# Reshaping a nanobody against a PAAR repeat-containing protein

The surface this nanobody covers is mostly loop: a stretch of small residues around a phenylalanine, a short segment carrying aspartate, valine and proline, and the C-terminal tail. It belongs to a PAAR repeat-containing protein from Actinomycetota.

Target sequence: MSTLVKPGTRYKSTVCDTEVIIVKPASAAIDLRCGGHPVVQVGEEAPAGLTLDPAFSAGTPLGKRFADPESGLELLATKAGAGSLSIGDVPLPLKDAKPLPSSD

Starting nanobody: QVQLQESGGGLVQAGGSLRLSCAASGNTSGIFFSGWYRQAPGKEREFVAGITSDGGTNYADSVKGRFTISRDNAKNTVYLQMNSLKPEDTAVYYCAVVKIISVRLGRAEFYWGQGTQVTVSS

Predicted complex (target, then binder):
Amino acid sequence: MSTLVKPGTRYKSTVCDTEVIIVKPASAAIDLRCGGHPVVQVGEEAPAGLTLDPAFSAGTPLGKRFADPESGLELLATKAGAGSLSIGDVPLPLKDAKPLPSSD
Amino acid sequence: QVQLQESGGGLVQAGGSLRLSCAASGNTSGIFFSGWYRQAPGKEREFVAGITSDGGTNYADSVKGRFTISRDNAKNTVYLQMNSLKPEDTAVYYCAVVKIISVRLGRAEFYWGQGTQVTVSS
Repeated sequence: MSTLVKPGTRYKSTVCDTEVIIVKPASAAIDLRCGGHPVVQVGEEAPAGLTLDPAFSAGTPLGKRFADPESGLELLATKAGAGSLSIGDVPLPLKDAKPLPSSD
Repeated sequence: QVQLQESGGGLVQAGGSLRLSCAASGNTSGIFFSGWYRQAPGKEREFVAGITSDGGTNYADSVKGRFTISRDNAKNTVYLQMNSLKPEDTAVYYCAVVKIISVRLGRAEFYWGQGTQVTVSS
């Protein structure tokens, strides 16, 4: 599920305590996830019955920035949580991290 | 593609130990998660233990304190040390990895081993 995120908007994980704020919006709608599941805006109801996906359990450290060079998205973690951030199935790297490898 | 070869399964008495190994071969670039799942007869496959590329580990509650996942990056091998085994641990154990397929499309895929039987007798 993809959404057009807005600067300054806050999103929360549906499966852990992670919250983020959008610093730079993506150029298009994106499938922002935490713990393997789409985030929701803070203040919206999360779907029931979801569980943290172990493949996306590396955690979200408080105060770190994350960026996706492909879409231009940048966000800041405002609450730490057990889930890790991703765009679709691909882990979202810390700002200025080396590019992620992909299958040939 | 990635091929996964499991070993170390077998029959063991309750209270015993086994060590499972999963060797990955082929194109292993882009793997960011490796783990073990299990499926007992008549039950759904369940997560057992996992390790992420940054070294973080996660365990199902039913195995915490008894099972330990570890990784040897030089050998592209993930291990599951299973101690204090119970009859309830009887299952087919599957090695799995998750590998980035396309950064542009936001896609990754699971790759699975064929499974190894672990049987714990009382």

Every structure and binding effect described here is computed, not measured. Numbering runs sequentially along each chain, without an antibody scheme. Each mutant is built from the best design so far, called the reference, and compared with it. All swaps are in the binder.

## F32I and I101V

In CDR1, F32 rests against target F56 and P91, while I101 in CDR3 grazes target S102 and S103. Does the F32I, I101V mutant lose predicted affinity?

Yes, a great deal, and it has no reliable pose. Isoleucine may fill the ring's space poorly, but either swap could be responsible.

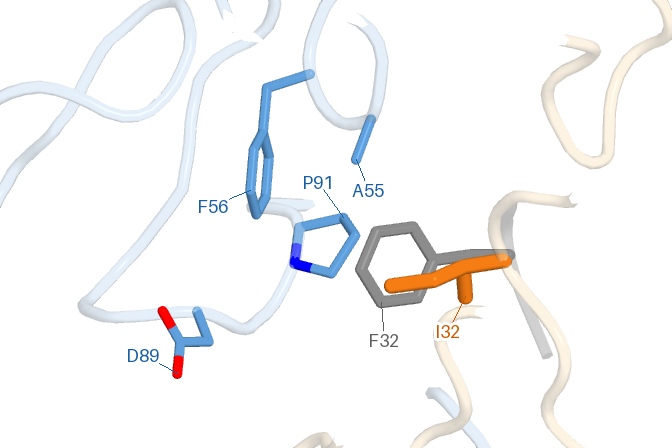
F32I is laid onto the reference pose near target F56 and P91, with the old side chain gray, the new one orange and target residues blue. Each close-up shows one of several predicted models, with close polar atoms joined by dashes; the text counts only contacts that most of the models share.

## F32V

Now change only the ring that meets target F56 and P91. Is it correct to say that F32V outperforms the reference?

No, it is predicted to bind worse, and its placement is uncertain. Valine is probably too short to span both partners.

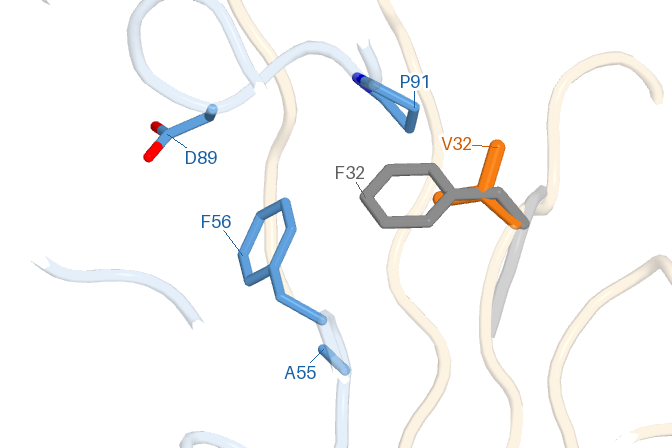
F32V is overlaid on the reference pose beside target F56 and P91.

## N58Y and G106P

N58 in CDR2 hydrogen-bonds to target S57, and G106 in CDR3 pairs backbone to backbone with target D89. Do N58Y and G106P help or hurt?

They hurt predicted binding badly, leaving no dependable pose. Proline restricts the backbone and lacks an amide hydrogen, while tyrosine may not fit beside S57. Either could matter.

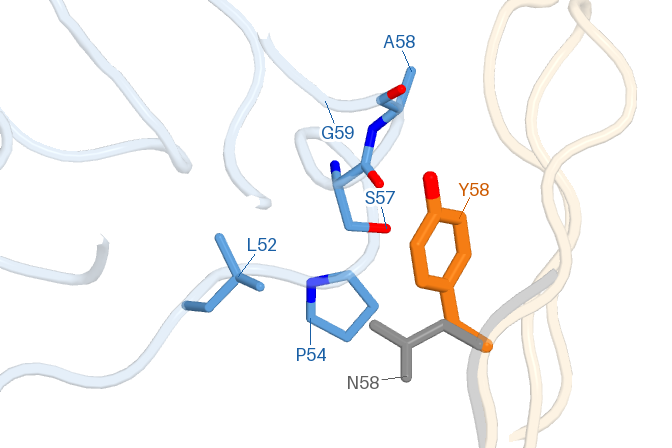
N58Y is overlaid on the reference pose near target P54, S57 and A58.

## V103I

V103 in CDR3 leans on target S102. Can you tell whether V103I, just one carbon larger, improves affinity?

It does not: predicted affinity drops sharply, with no trustworthy pose. Space may be tight, but the contacts do not explain so large a loss.

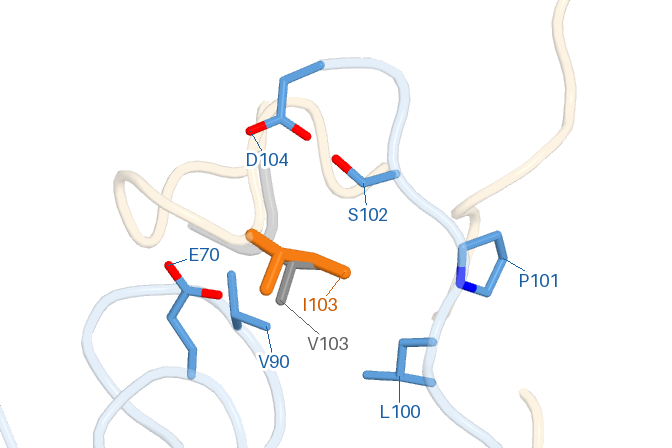
V103I is shown with target L100, P101 and S102.

## F32V and D54L

F32 lies against target F56 and P91, and D54 in CDR2 brushes target A58. Judge F32V with D54L: does binding drop?

Yes, predicted binding drops steeply, and the pose is unresolved. F32V is harmful alone, so it likely accounts for part of this.

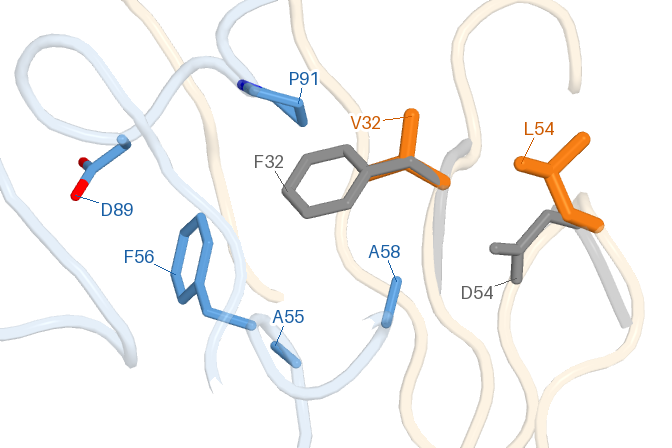
F32V and D54L are overlaid on the reference pose with target F56, A58 and P91.

## F32N and R104W

F32N makes the partner of target F56 and P91 polar, and R104W replaces a CDR3 arginine that just reaches target E70. Does this mutant lose affinity?

Yes, the predicted loss is large, and no clear pose emerges. Asparagine plausibly suits that nonpolar patch poorly, though tryptophan's share is unknown.

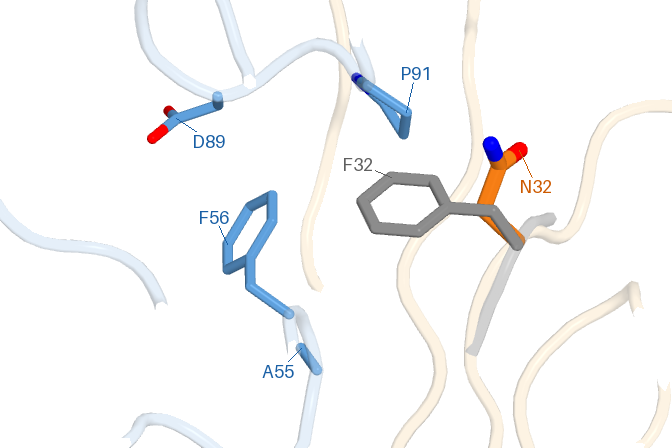
F32N is overlaid on the reference pose beside target F56 and P91.

## V98L

V98 in CDR3 makes only glancing contact with target A55. Is it fair to say that V98L outperforms the reference?

Yes, predicted binding improves, and this mutant becomes the reference. L98 now meets target F56, so its extra reach probably adds useful hydrophobic contact.

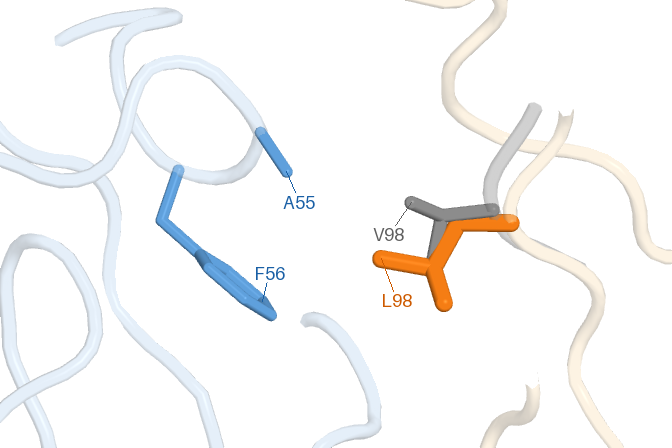
V98L is shown with target A55 and F56.

## F33S

F33 in CDR1 covers target P54 and A55. With L98 carried forward, does F33S help or hurt?

It hurts predicted binding greatly, and the binder cannot be placed reliably. A small polar serine presumably leaves these nonpolar residues uncovered.

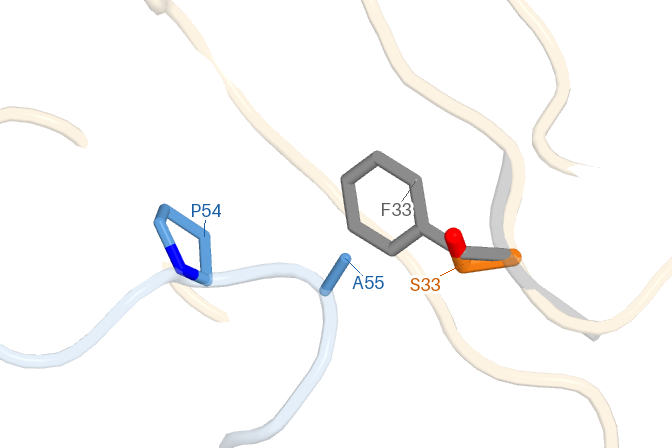
F33S is overlaid on the reference pose beside target P54 and A55.

## F32M and I101H

F32 contacts target F56 and P91, and the backbone of I101 now pairs with those of target S103 and D104. Would you say F32M with I101H improves affinity?

No, predicted affinity falls far, without a settled pose. Flexible methionine may be a poor substitute for a flat ring, or histidine may disturb the pairing with the tail.

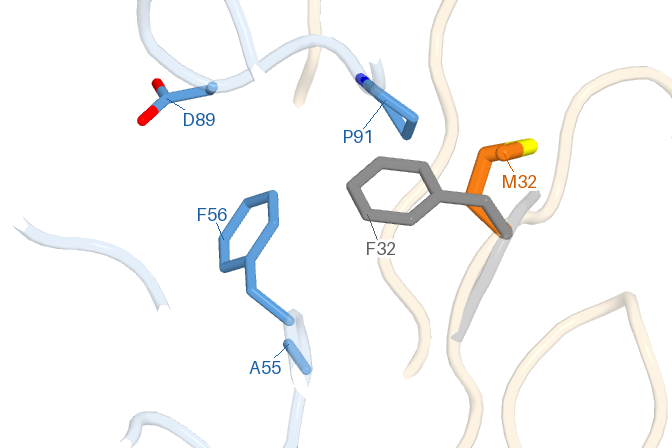
F32M is overlaid on the reference pose near target F56 and P91.

## F33L and I101L

F33 sits over target P54 and A55, while I101 holds the target's tail through its backbone. Consider F33L with I101L: does binding drop?

Yes, heavily in the prediction, and the pose is uncertain. Both positions stay hydrophobic, which suggests that shape matters at one or both.

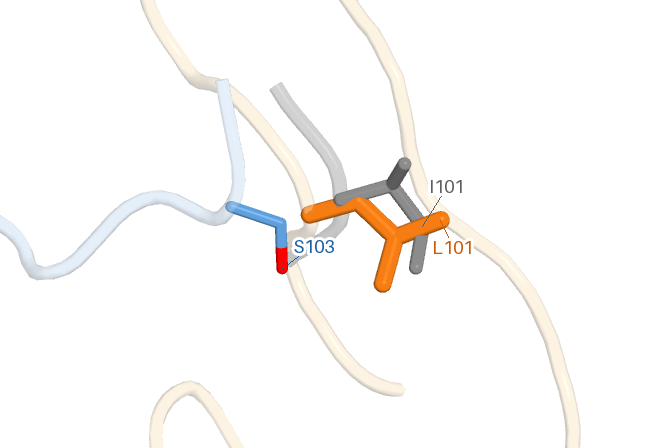
I101L is overlaid on the reference pose beside target S103.

## G56N and V103S

G56 in CDR2 has no consistent partner, and V103 rests against target L100 and S102. Does the G56N, V103S mutant lose affinity?

Yes, predicted affinity is lower. N56 meets target A58, and the new serine hydrogen-bonds to target S102 and, through backbone, to target D104. Target S103 gains a bond from binder I101 but loses one from binder K99. The polar gains may not repay the lost contact with L100, though neither swap is isolated.

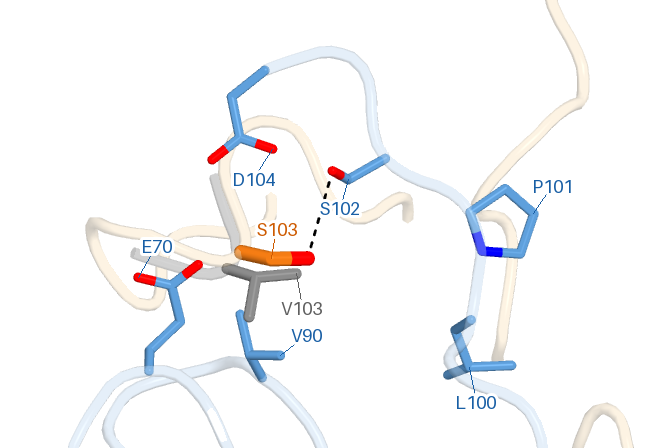
V103S is shown with target L100, S102 and D104.

## T52S and G106E

T52 in CDR2 skims target P54, A55 and A58, and G106 pairs with the backbone of target D89. Is it correct that T52S with G106E outperforms the reference?

No, it is predicted to do far worse, with no credible pose. Glutamate may be repelled by this acidic part of the target, although threonine's lost methyl could also count.

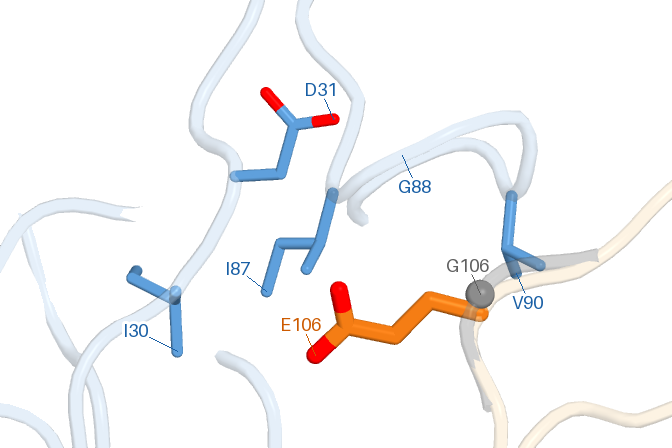
G106E is shown with target D31, I87, G88 and V90.

## N58R and A108Y

In this reference N58 touches target P54, while A108 in CDR3 nestles against target D89 and bonds to it through backbone. Do N58R and A108Y help or hurt?

They hurt modelled binding severely, and the placement is unreliable. Both add bulk, so crowding at either site is plausible.

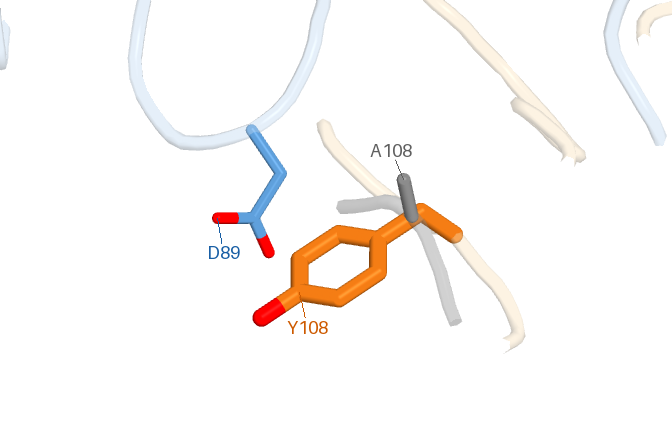
A108Y is overlaid on the reference pose beside target D89.

## G56N and G106H

G56 still lacks a steady contact, and G106 offers only its backbone to target D89. Can you say whether G56N with G106H improves affinity?

Yes, predicted affinity improves greatly, and both swaps join L98 in the reference. N56 hydrogen-bonds to target S57, including its backbone, and lies against target A58. H106 keeps the D89 pairing, hydrogen-bonds to target D68 and rests on target I87, while binder K99 loses its bond to target S103. Both side chains seem to reach surface that glycine leaves unused, but the credit cannot be divided.

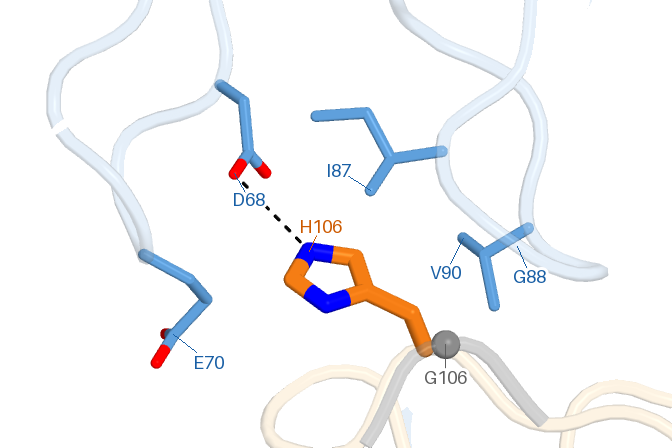
G106H is shown with target D68, E70 and I87.

## G30D

G30 in CDR1 lightly brushes target P101. Weigh up G30D: does binding drop?

Yes, predicted binding drops. D30 finds no lasting partner, so it may bring a charge near the interface with nothing in return.

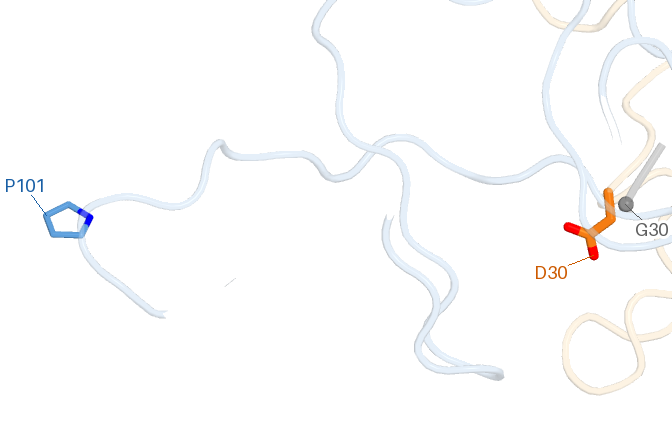
G30D is shown with target P101.

## R104N

R104 sits just within reach of target E70. Does the R104N mutant lose affinity?

Yes, computed affinity falls. Asparagine still grazes E70, but binder N58 loses its hydrogen bond to target S57. Arginine's positive charge probably helps near the glutamate even without close contact.

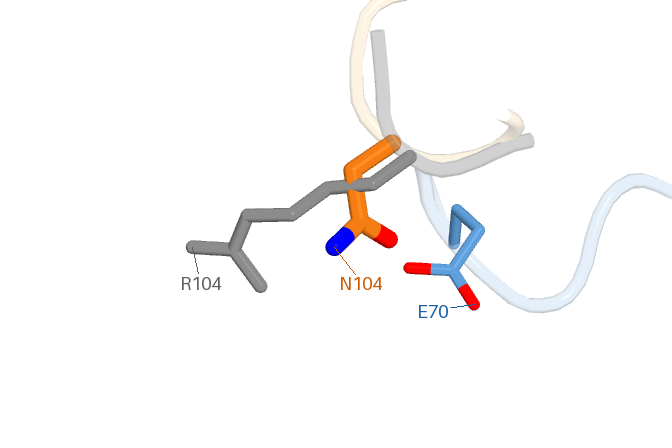
R104N is shown with target E70.

## F33I and I101T

F33 covers target P54 and A55, and I101 makes a backbone hydrogen bond to target S103. Does F33I with I101T outperform the reference?

No, its predicted binding is far weaker, and its pose is undetermined. This fits a need for the ring at 33, although threonine may contribute.

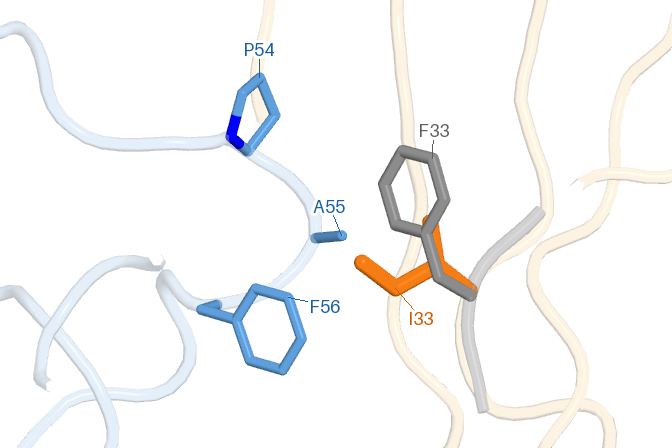
F33I is overlaid on the reference pose near target P54, A55 and F56.

## N56L and R107H

N56 hydrogen-bonds to target S57 and touches target A58, while R107 in CDR3 skirts target D89 and V90. Do N56L and R107H help or hurt?

They hurt predicted binding. L56 keeps the A58 contact but loses the bonds to S57. H107 gains a hydrogen bond to D89, and binder I101 gains backbone bonds to target S102 and S103. The loss at S57 may outweigh these gains, and removing arginine's charge could add to the cost.

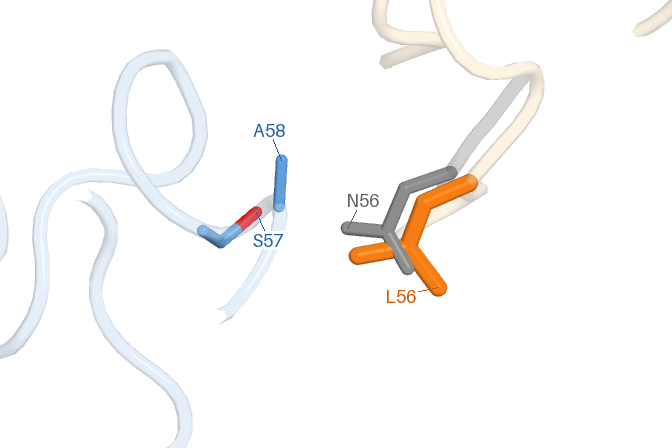
N56L is shown with target S57 and A58.

## D54S and H106R

D54 now rests against target A58, and H106 engages target D68, I87 and D89. Would you expect D54S with H106R to improve affinity?

Predicted affinity does improve, and both swaps enter the reference. R106 forms a salt bridge with D68, lies along target E70 and I87, and keeps the D89 backbone pairing. S54 only brushes A58. A long, positive side chain plausibly suits this acidic patch, though D54S may share the credit.

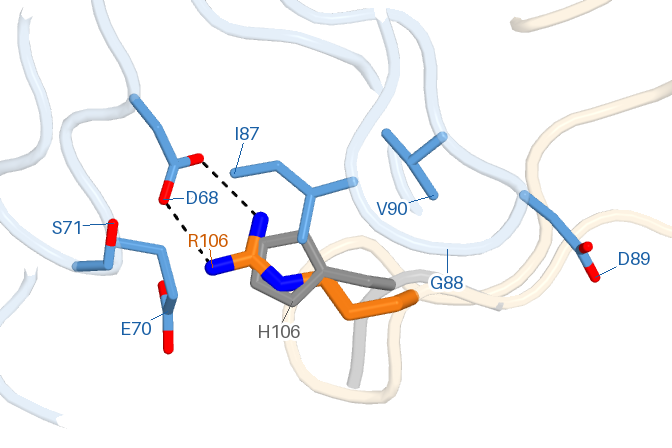
H106R is shown with target D68, E70, I87 and D89.

## What this target wants

The best design overall carries D54S, G56N, V98L and G106R. It is predicted to bind far better than the start, and its interface is modelled with confidence.

Final sequence: QVQLQESGGGLVQAGGSLRLSCAASGNTSGIFFSGWYRQAPGKEREFVAGITSSGNTNYADSVKGRFTISRDNAKNTVYLQMNSLKPEDTAVYYCAVLKIISVRLRRAEFYWGQGTQVTVSS

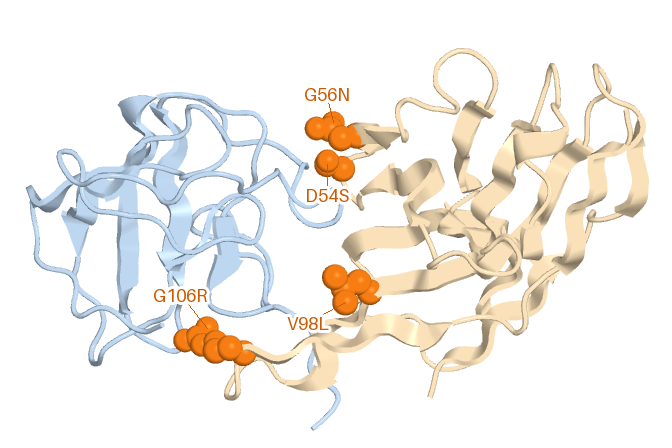
The whole final complex shows the target in pale blue, the binder in pale orange and the side chains that differ from the start as orange spheres.

The predictions favor a hydrophobic center, with binder F32 on target F56 and P91, F33 on target P54 and A55, and leucine at 98 reaching target F56. Binder F47, against target P54, and I100, against target V90, P91 and L100, extend this surface, though neither is varied here.

Around that center, they favor asparagines at binder 56 and 58 for hydrogen bonds to target S57, and arginines at 104 and 106 facing the acidic patch of target D68 and E70. They also favor valine at binder 103 beside target L100, with backbone bonds preserved from binder 101 to the target's tail and from 106 and 108 to target D89.

They argue against replacing either CDR1 phenylalanine, enlarging V103, removing the charge at 104 or placing aspartate at 30. With less certainty, because these swaps come in pairs, they also disfavor proline or glutamate at 106, leucine at 56, changes at 101, and bulky residues at 58 or 108.